The starting design was a 65-residue minibinder of three helices, set against xanthine dehydrogenase subunit E. All structures and binding effects described here were computed, and none was measured.

Target sequence: MPVTFHVNGEPVRHDGLADRRLLAILREDLALTGAKPGCEIGRCGACMVWLDGEPVNACLVMAWQLDGRRVTTIESVAADPGSAPVRDTLAACGAVQCGYCNAGLVMAMTWLHAHPTLPDRAEAAASLCGNVCRCTGYGGVSRAIETLFPASG

Starting binder sequence: PSLRMKQFDKAFKRMMEEAPEEKKDAALAFLDEMIRRHKKLGDDEENREYVAIARRYKNLILRKF

This is the structural model for those sequences.
């Protein structure tokens, strides 16, 4: 059964296997390679995208779950002015050296930044820095998170 | 729980809520794979928590249909 959905505002039709993962559709079928393969079991966040405006791990989403839905990837978010505070802060803290893990980090942080009334937002942001990117080291990401989501206390 | 563990939980909550009956076996197979792969990472508390989440949603899917 074909699946129709939107990626970055553009209509997409999937006629292939119903259990094909969203990550594979994005990278292999659509050439949208900003979302990266990593653990593929929901641990690392390298594959993060937004599904109907909520952050998800694209490796855990199957094609049959996409019908009628909207996917937003780093290719769209990085071009949107709404992500500039996140991208600029990461750059100022030296947290952009690799780029391999950064897409997922930008997606998560931009979503958190856009939701200022979320309970525990600073804690959620802090939980990102432990395993997100090895190439830039822990300190740059941690400083960017503290700048954008300062903890009270 | 970390943001990543919450997102893992939410992924399988979506699968449990949205899966039509004809996708039951595919959803169960996927959850079995998640249990196997997280167990393979070792027997620490974090891995056990991911396994527990996947098992919970497997059981919920079995009862739904």
């Amino acid at each position: 059964m074909p699946v129709t959905f939107h990626v970055n505002g553009e209509p997409v039709r999937h006629d292939g296997l119903a259990d094909r993962r969203l990550l594979a559709i994005l990278r292999e079928d659509l050439a949208l390679t900003g979302a990266k393969p990593g653990c593929e079991i929901g641990r690392c966040g390298a594959c993060m995208v937004w599904l109907d405006g909520e952050p998800v791990n694209a490796c855990l989403v199957m094609a049959w779950q996409l019908d009628g839905r909207r996917v937003t990837t780093i290719e769209s978010v990085a071009a949107d002015p709404g992500s500039a505070p996140v991208r600029d802060t990461l750059a100022a803290c030296g947290a952009v050296q690799c780029g391999y893990c950064n897409a997922g980090l930008v997606m998560a942080m931009t979503w958190l930044h856009a939701h200022p009334t979320l309970p525990d937002r600073a804690e959620a942001a802090a939980s990102l820095c432990g395993n997100v990117c090895r190439c830039t080291g822990y300190g740059g990401v941690s400083r960017a998170i503290e700048t954008l989501f300062p903890a009270s206390g | 729980p970390s943001l990543r563990m919450k997102q893992f939980d939410k992924a399988f909550k979506r699968m449990m809520e949205e899966a039509p009956e004809e996708k039951k076996d595919a959803a169960l197979a996927f959850l079995d794979e998640m249990i196997r792969r997280h167990k393979k990472l070792g027997d620490d508390e974090e891995n056990r928590e991911y396994v527990a989440i996947a098992r919970r949603y497997k059981n919920l899917i079995l009862r739904k249909f």

The binder's first helix ran from the target's Ser127 and Cys44 across to a hydrophobic patch formed by target Leu60, Met62 and Trp64. The second helix placed Phe30 on that patch and continued along the target loop spanning Cys39 to Gly45. The third helix met the same loop at target Arg43. Each step made one mutation in the running best and was compared with it.

The first step, Tyr50Gln, caused a large decrease in predicted affinity. Tyr50, in the binder's third helix, had lain against target Arg43. Glutamine still touched that arginine, but binder His38 lost its hydrogen bond to it. An aromatic ring offers a broad face to arginine's flat, charged end, and a flexible amide was probably a poor substitute.

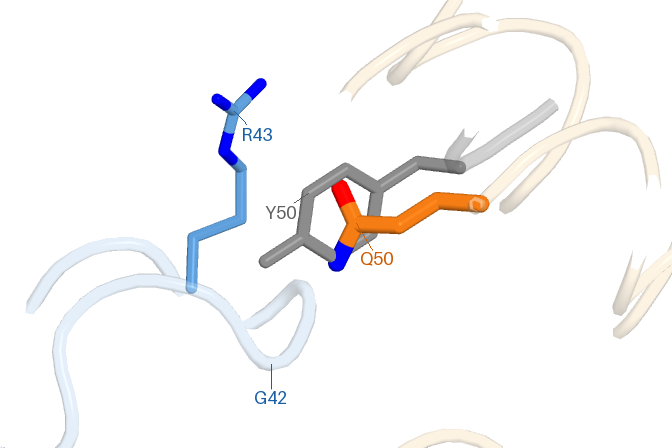
Tyr50Gln beside target Gly42 and Arg43, with the old side chain in gray, the new one in orange and target residues in blue. Dashes in these pictures mark polar contacts in a single prediction; some don't hold up in repeat predictions, and the text doesn't count them.

With Arg14Tyr, in the first helix, predicted affinity decreased sharply. The arginine had only grazed the target, whereas tyrosine rested on target Leu51 and Arg69. Elsewhere, binder Met15 came away from target Met62, and binder Glu46 stopped packing against target Arg43. More contact at the mutated position did not make a better interface overall.

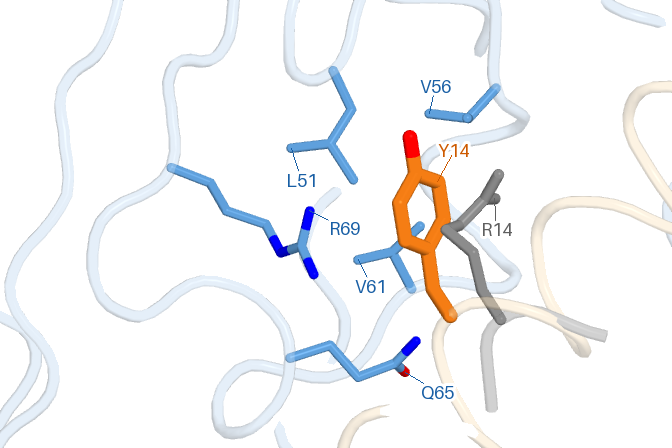
Arg14Tyr with target Leu51, Val56, Val61, Gln65 and Arg69.

Arg37His left predicted affinity about the same. From the second helix, the arginine had touched target Ile41 and hydrogen-bonded to the backbone of target Cys39. Histidine kept only the Ile41 contact, which suggested that the hydrogen bond contributed little. The starting design remained the running best.

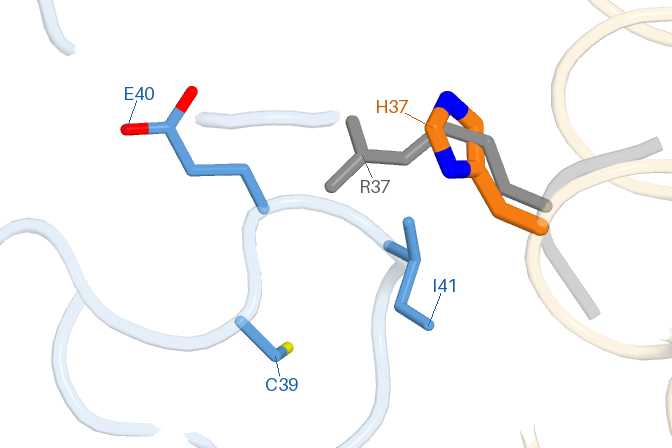
Arg37His next to target Cys39, Glu40 and Ile41.

Arg4His increased predicted affinity and was carried forward. Near the start of the first helix, the arginine had contacted target Cys44 and bonded to its backbone. Histidine gave up that bond but nestled among target Arg43, Cys44, Leu128 and Asn131, with a hydrogen bond to Asn131. Binder Phe8 and Leu41 also gained contacts with the target loop. A more compact side chain may have fitted better, and removing a positive charge near target Arg43 may have helped.

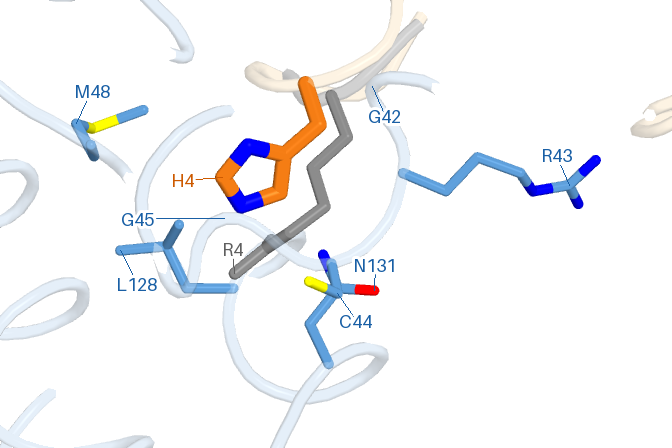
Arg4His among target Arg43, Cys44, Leu128 and Asn131.

Predicted affinity was essentially unchanged by Gln7Asn, which was not kept. The glutamine, in the first helix, had reached target Pro55. Asparagine, one carbon shorter, only skimmed that surface, and binder His4 lost touch with target Leu128. Neither contact appeared to carry much weight.

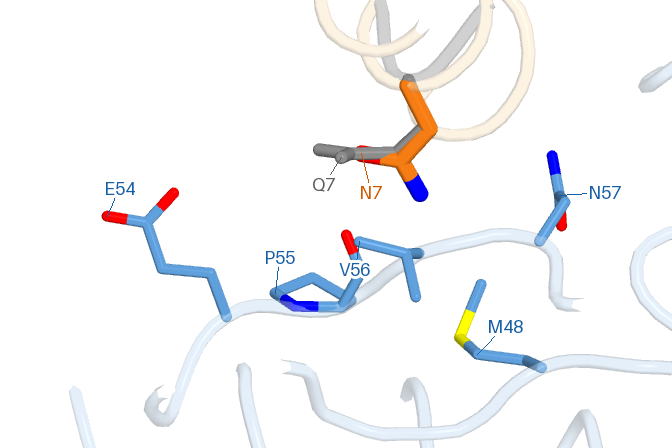
Gln7Asn near target Met48, Pro55 and Asn57.

Glu46Phe brought a large decrease in predicted affinity. The glutamate in the third helix had both packed against target Arg43 and formed a salt bridge with it. Phenylalanine preserved the packing but could not pair with the charge, and binder Leu41 also lost contact with that arginine. The likely lesson was that this position needed its negative charge.

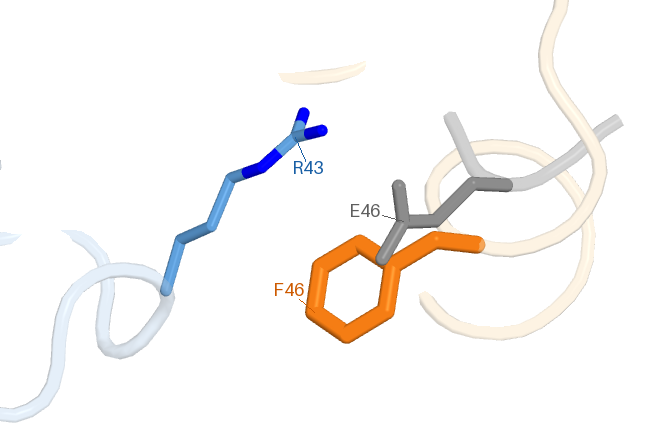
Glu46Phe beside target Arg43.

After His38Phe, predicted affinity decreased. This second-helix histidine had lain against target Ile41 and Arg43, hydrogen-bonding to the Ile41 backbone and to Arg43. Phenylalanine touched both residues but made neither bond. Histidine's ring nitrogens thus seemed to supply something that an all-carbon ring could not.

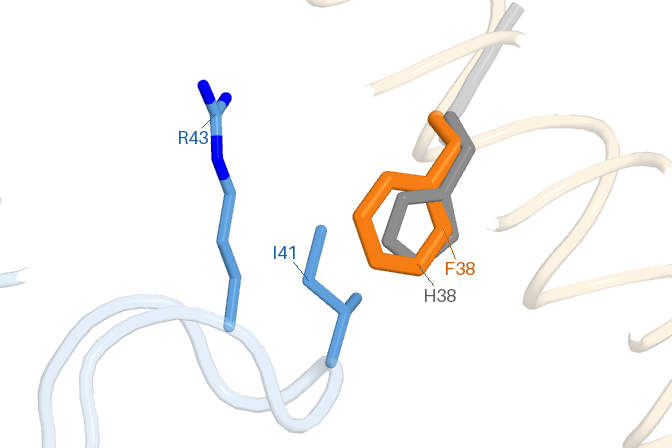
His38Phe with target Ile41 and Arg43.

His4Leu made no appreciable difference to predicted affinity, so histidine stayed. Leucine retained contact with target Cys44 and Asn131 but lost the Asn131 hydrogen bond and the contacts with target Arg43 and Leu128. The earlier gain at this position therefore probably did not depend on that bond. Both replacements were shorter than arginine, lacked its fixed charge and touched Asn131.

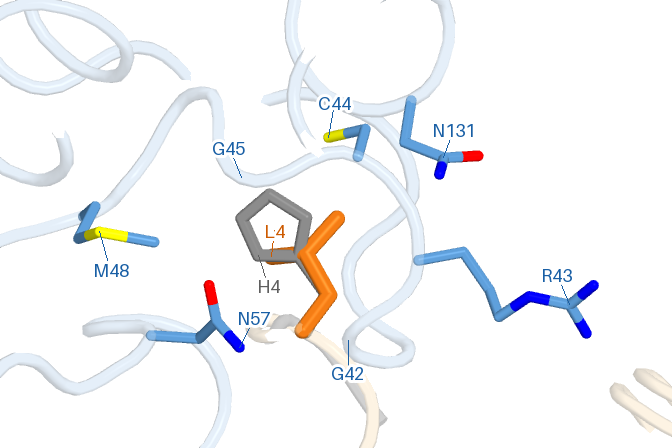
His4Leu among target Arg43, Cys44, Met48 and Asn131.

Predicted affinity held level with Leu31Phe, and the mutation was set aside. Neither side chain at this second-helix position made a lasting contact with the target. A few contacts with the target loop shifted elsewhere, apparently without net effect.

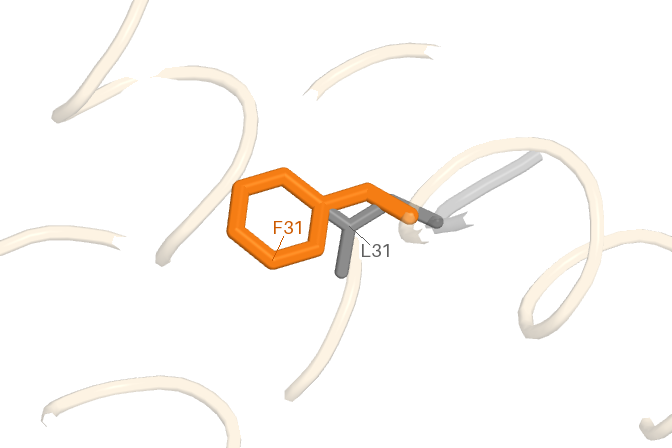
Leu31Phe, with no target residue close enough to be drawn.

Ser2Asn had little effect on predicted affinity and was not retained. At the binder's amino-terminal end, serine had only brushed target Ser127, while asparagine settled against it. A small added contact from a chain end, which is often mobile, was probably worth little.

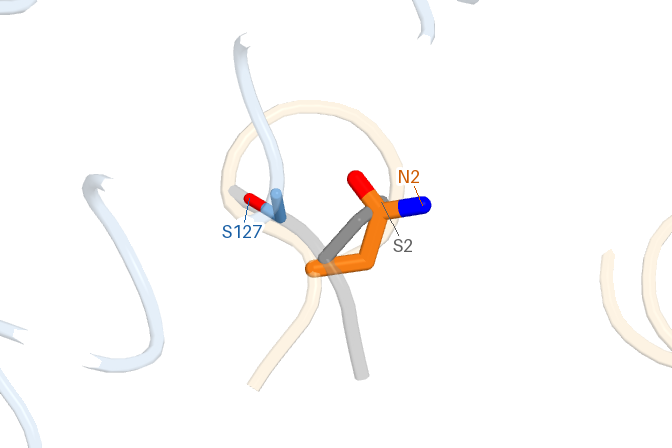
Ser2Asn next to target Ser127.

Met34Arg decreased predicted affinity. Methionine in the second helix had given target Ile41 a hydrophobic partner. Arginine lost that contact and, although it hydrogen-bonded to the backbone of target Glu40, brought its positive charge close to target Arg21. Binder Phe8 also left target Ile41. Repulsion and lost packing plausibly outweighed the new bond.

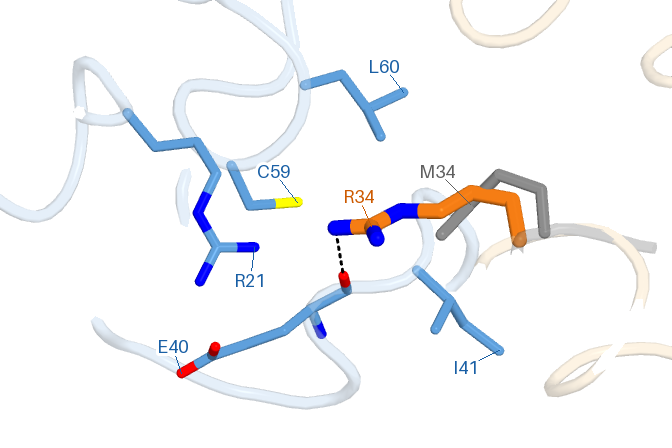
Met34Arg with target Arg21, Glu40 and Ile41.

Tyr50Trp produced a steep decrease in predicted affinity. Like tyrosine, tryptophan lay on target Arg43, and it also reached target Gly42. However, binder His4 lost its contacts with target Cys44 and Leu128, and binder Phe8 parted from target Ile41. Together with the glutamine result, this suggested that the site suited tyrosine's particular size and shape, and that an aromatic ring alone was not enough.

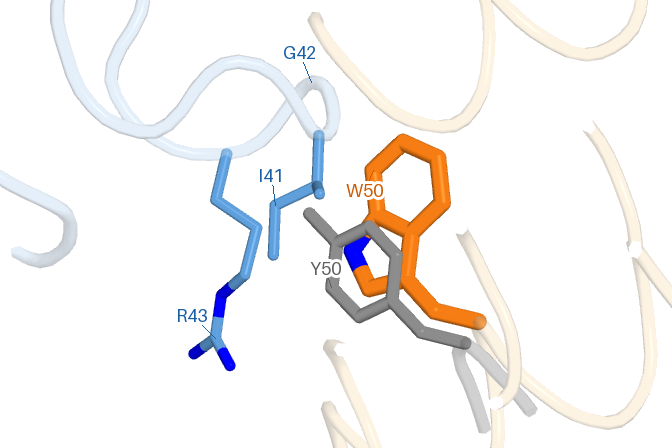
Tyr50Trp beside target Ile41, Gly42 and Arg43.

For Arg14Phe, the decrease in predicted affinity was large. Both side chains made only glancing contact around target Gln65 and Arg69, while binder Gln7 moved from target Pro55 to Val56 and Asn57. These contacts did not explain the loss. Since both aromatic replacements fared badly, arginine may have mattered through its charge or its support of the binder's own helix.

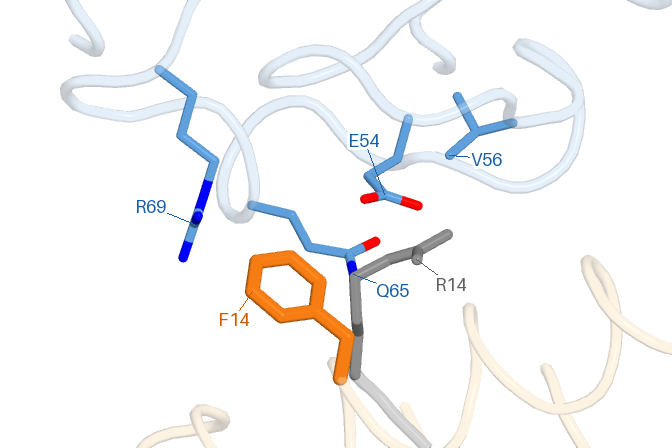
Arg14Phe near target Glu54, Val56, Gln65 and Arg69.

His38Asn led to a decrease in predicted affinity. Asparagine kept a hydrogen bond to target Arg43, but lost the bond to the backbone of target Ile41 and the packing on both residues. Phenylalanine had offered packing without hydrogen bonding, and asparagine offered the reverse. Histidine was probably preferred because it did both.

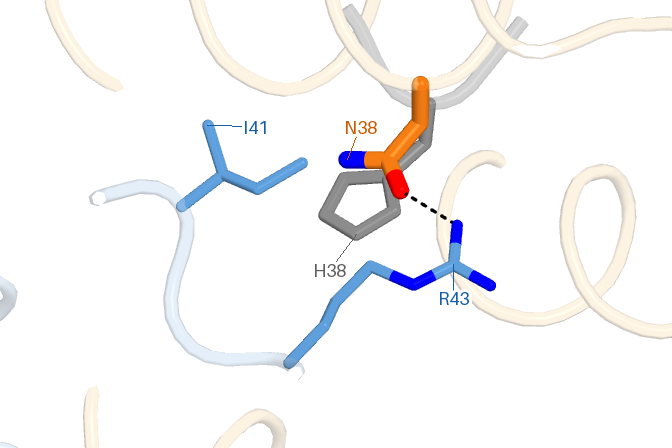
His38Asn with target Ile41 and Arg43.

Predicted affinity decreased with Ala19Tyr, in the loop after the binder's first helix. Alanine and tyrosine both touched target Trp64, so the larger residue found no new partner. Binder Lys23 lost its own contact with that tryptophan, and packing around target Arg43 thinned. The ring may have crowded a turn where a methyl group sufficed.

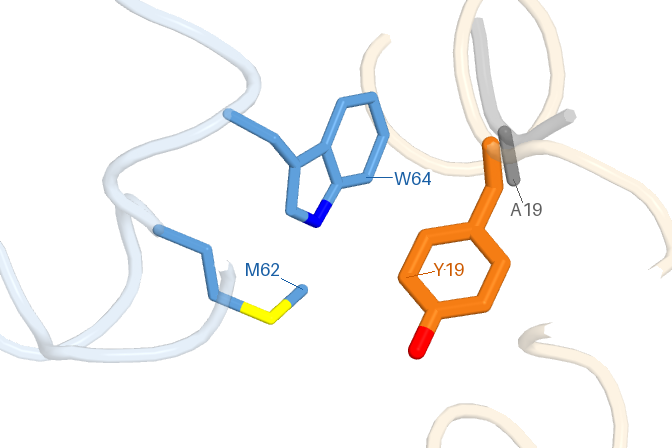
Ala19Tyr beside target Met62 and Trp64.

Glu18Leu decreased predicted affinity as well. At the end of the first helix, glutamate had leaned on target Trp64 and formed a salt bridge with target Arg69. Leucine did neither and touched target Gln65 instead, while binder Met15 lost contact with target Met62. The missing charge pair was a likely cause, though its effect could not be separated from the lost packing.

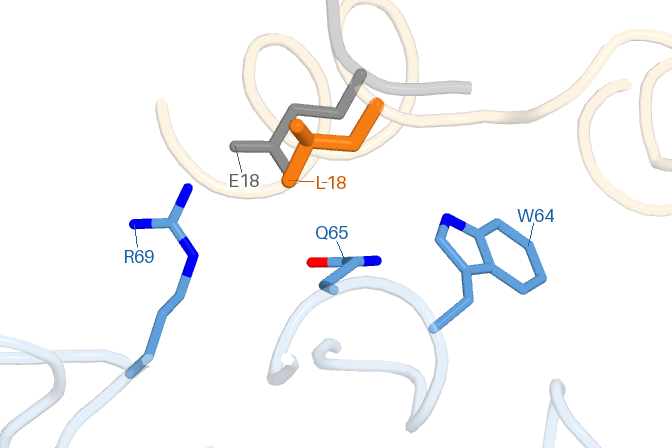
Glu18Leu with target Trp64, Gln65 and Arg69.

The step to Phe30Trp ended in a decrease in predicted affinity. Both rings reached from the second helix to target Arg21, Leu60 and Met62, and the only contact lost was between binder Phe8 and target Leu60. The contacts gave little further explanation, but the bulkier ring may have disturbed a patch that phenylalanine already filled.

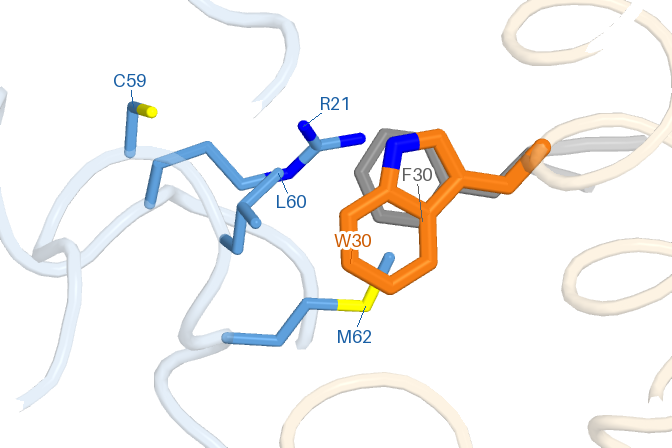
Phe30Trp among target Arg21, Cys59, Leu60 and Met62.

With Ala26Leu, predicted affinity increased, and the mutation joined Arg4His in the running best. Alanine in the second helix had made no stable target contact, whereas leucine reached target Asp19. Binder Phe12 also met target Leu60 and binder Glu33 formed a salt bridge with target Arg21, although binder Phe8 left target Ile41. Leucine cannot pair with aspartate's charge, so the benefit probably came from filling space and seating nearby residues better.

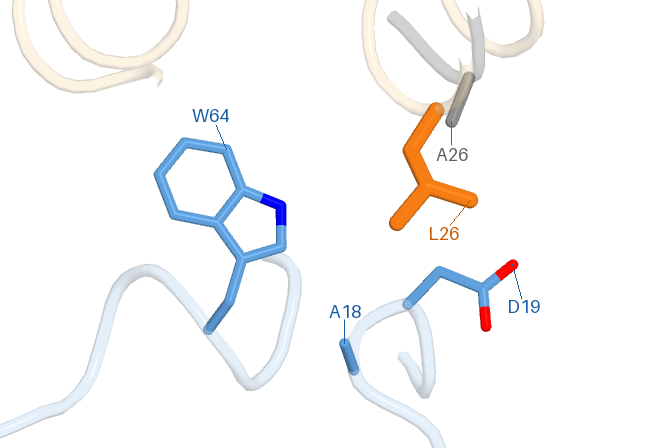
Ala26Leu near target Ala18, Asp19 and Trp64.

Leu3Tyr gave an increase in predicted affinity and was kept. In the first helix, leucine had touched target Leu128 while its backbone hydrogen-bonded to target Ser127. Tyrosine preserved both interactions and extended to target Met48 and Ala108. New hydrogen bonds linked binder His4 to the backbone of target Leu128 and binder Glu18 to target Gln65. The ring likely covered hydrophobic surface beyond leucine's reach.

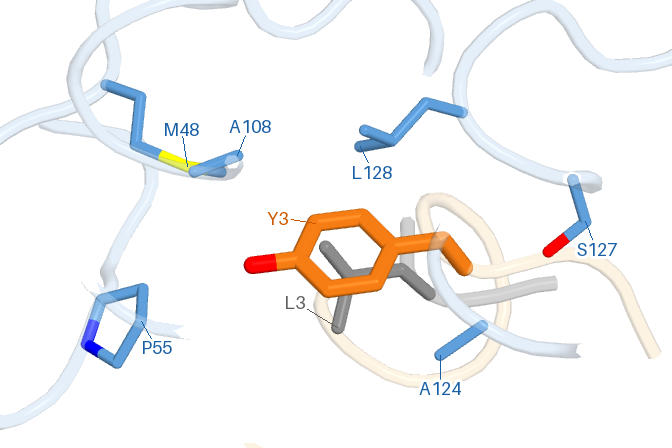
Leu3Tyr among target Met48, Ala108, Ser127 and Leu128.

The best design overall combined Leu3Tyr, Arg4His and Ala26Leu. Its predicted affinity showed a large increase over the start, and its interface was modelled with confidence.

Final binder sequence: PSYHMKQFDKAFKRMMEEAPEEKKDLALAFLDEMIRRHKKLGDDEENREYVAIARRYKNLILRKF

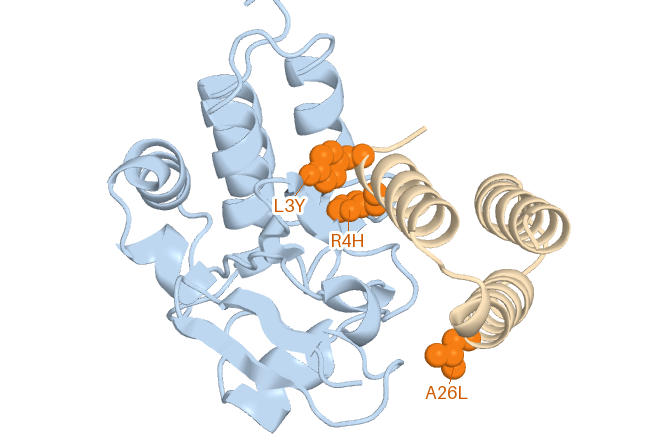
The whole final complex, with the target in pale blue, the binder in pale orange and the side chains from Leu3Tyr, Arg4His and Ala26Leu as orange spheres.

The predictions favored a binder that surrounded target Arg43 with complementary chemistry: a negative charge at binder position 46, tyrosine at 50, and a histidine at 38 that could both pack and hydrogen-bond. Beside these, hydrophobic Met34 on the binder suited target Ile41. Around the target's Leu60, Met62 and Trp64, they favored phenylalanine at binder position 30, a small residue at 19, leucine at 26, and glutamate at 18 to pair with target Arg69. Near target Leu128 and Asn131, they preferred tyrosine at binder position 3 and histidine or leucine over arginine at 4.

Binder positions 2, 7, 31 and 37 each tolerated the one substitution tried. The changes to avoid, according to the predictions, were removing either glutamate's salt bridge at 18 or 46, placing positive charge beside target Arg21, putting bulkier rings at 19, 30 or 50, and exchanging binder Arg14 for an aromatic residue, however little that arginine appeared to touch the target.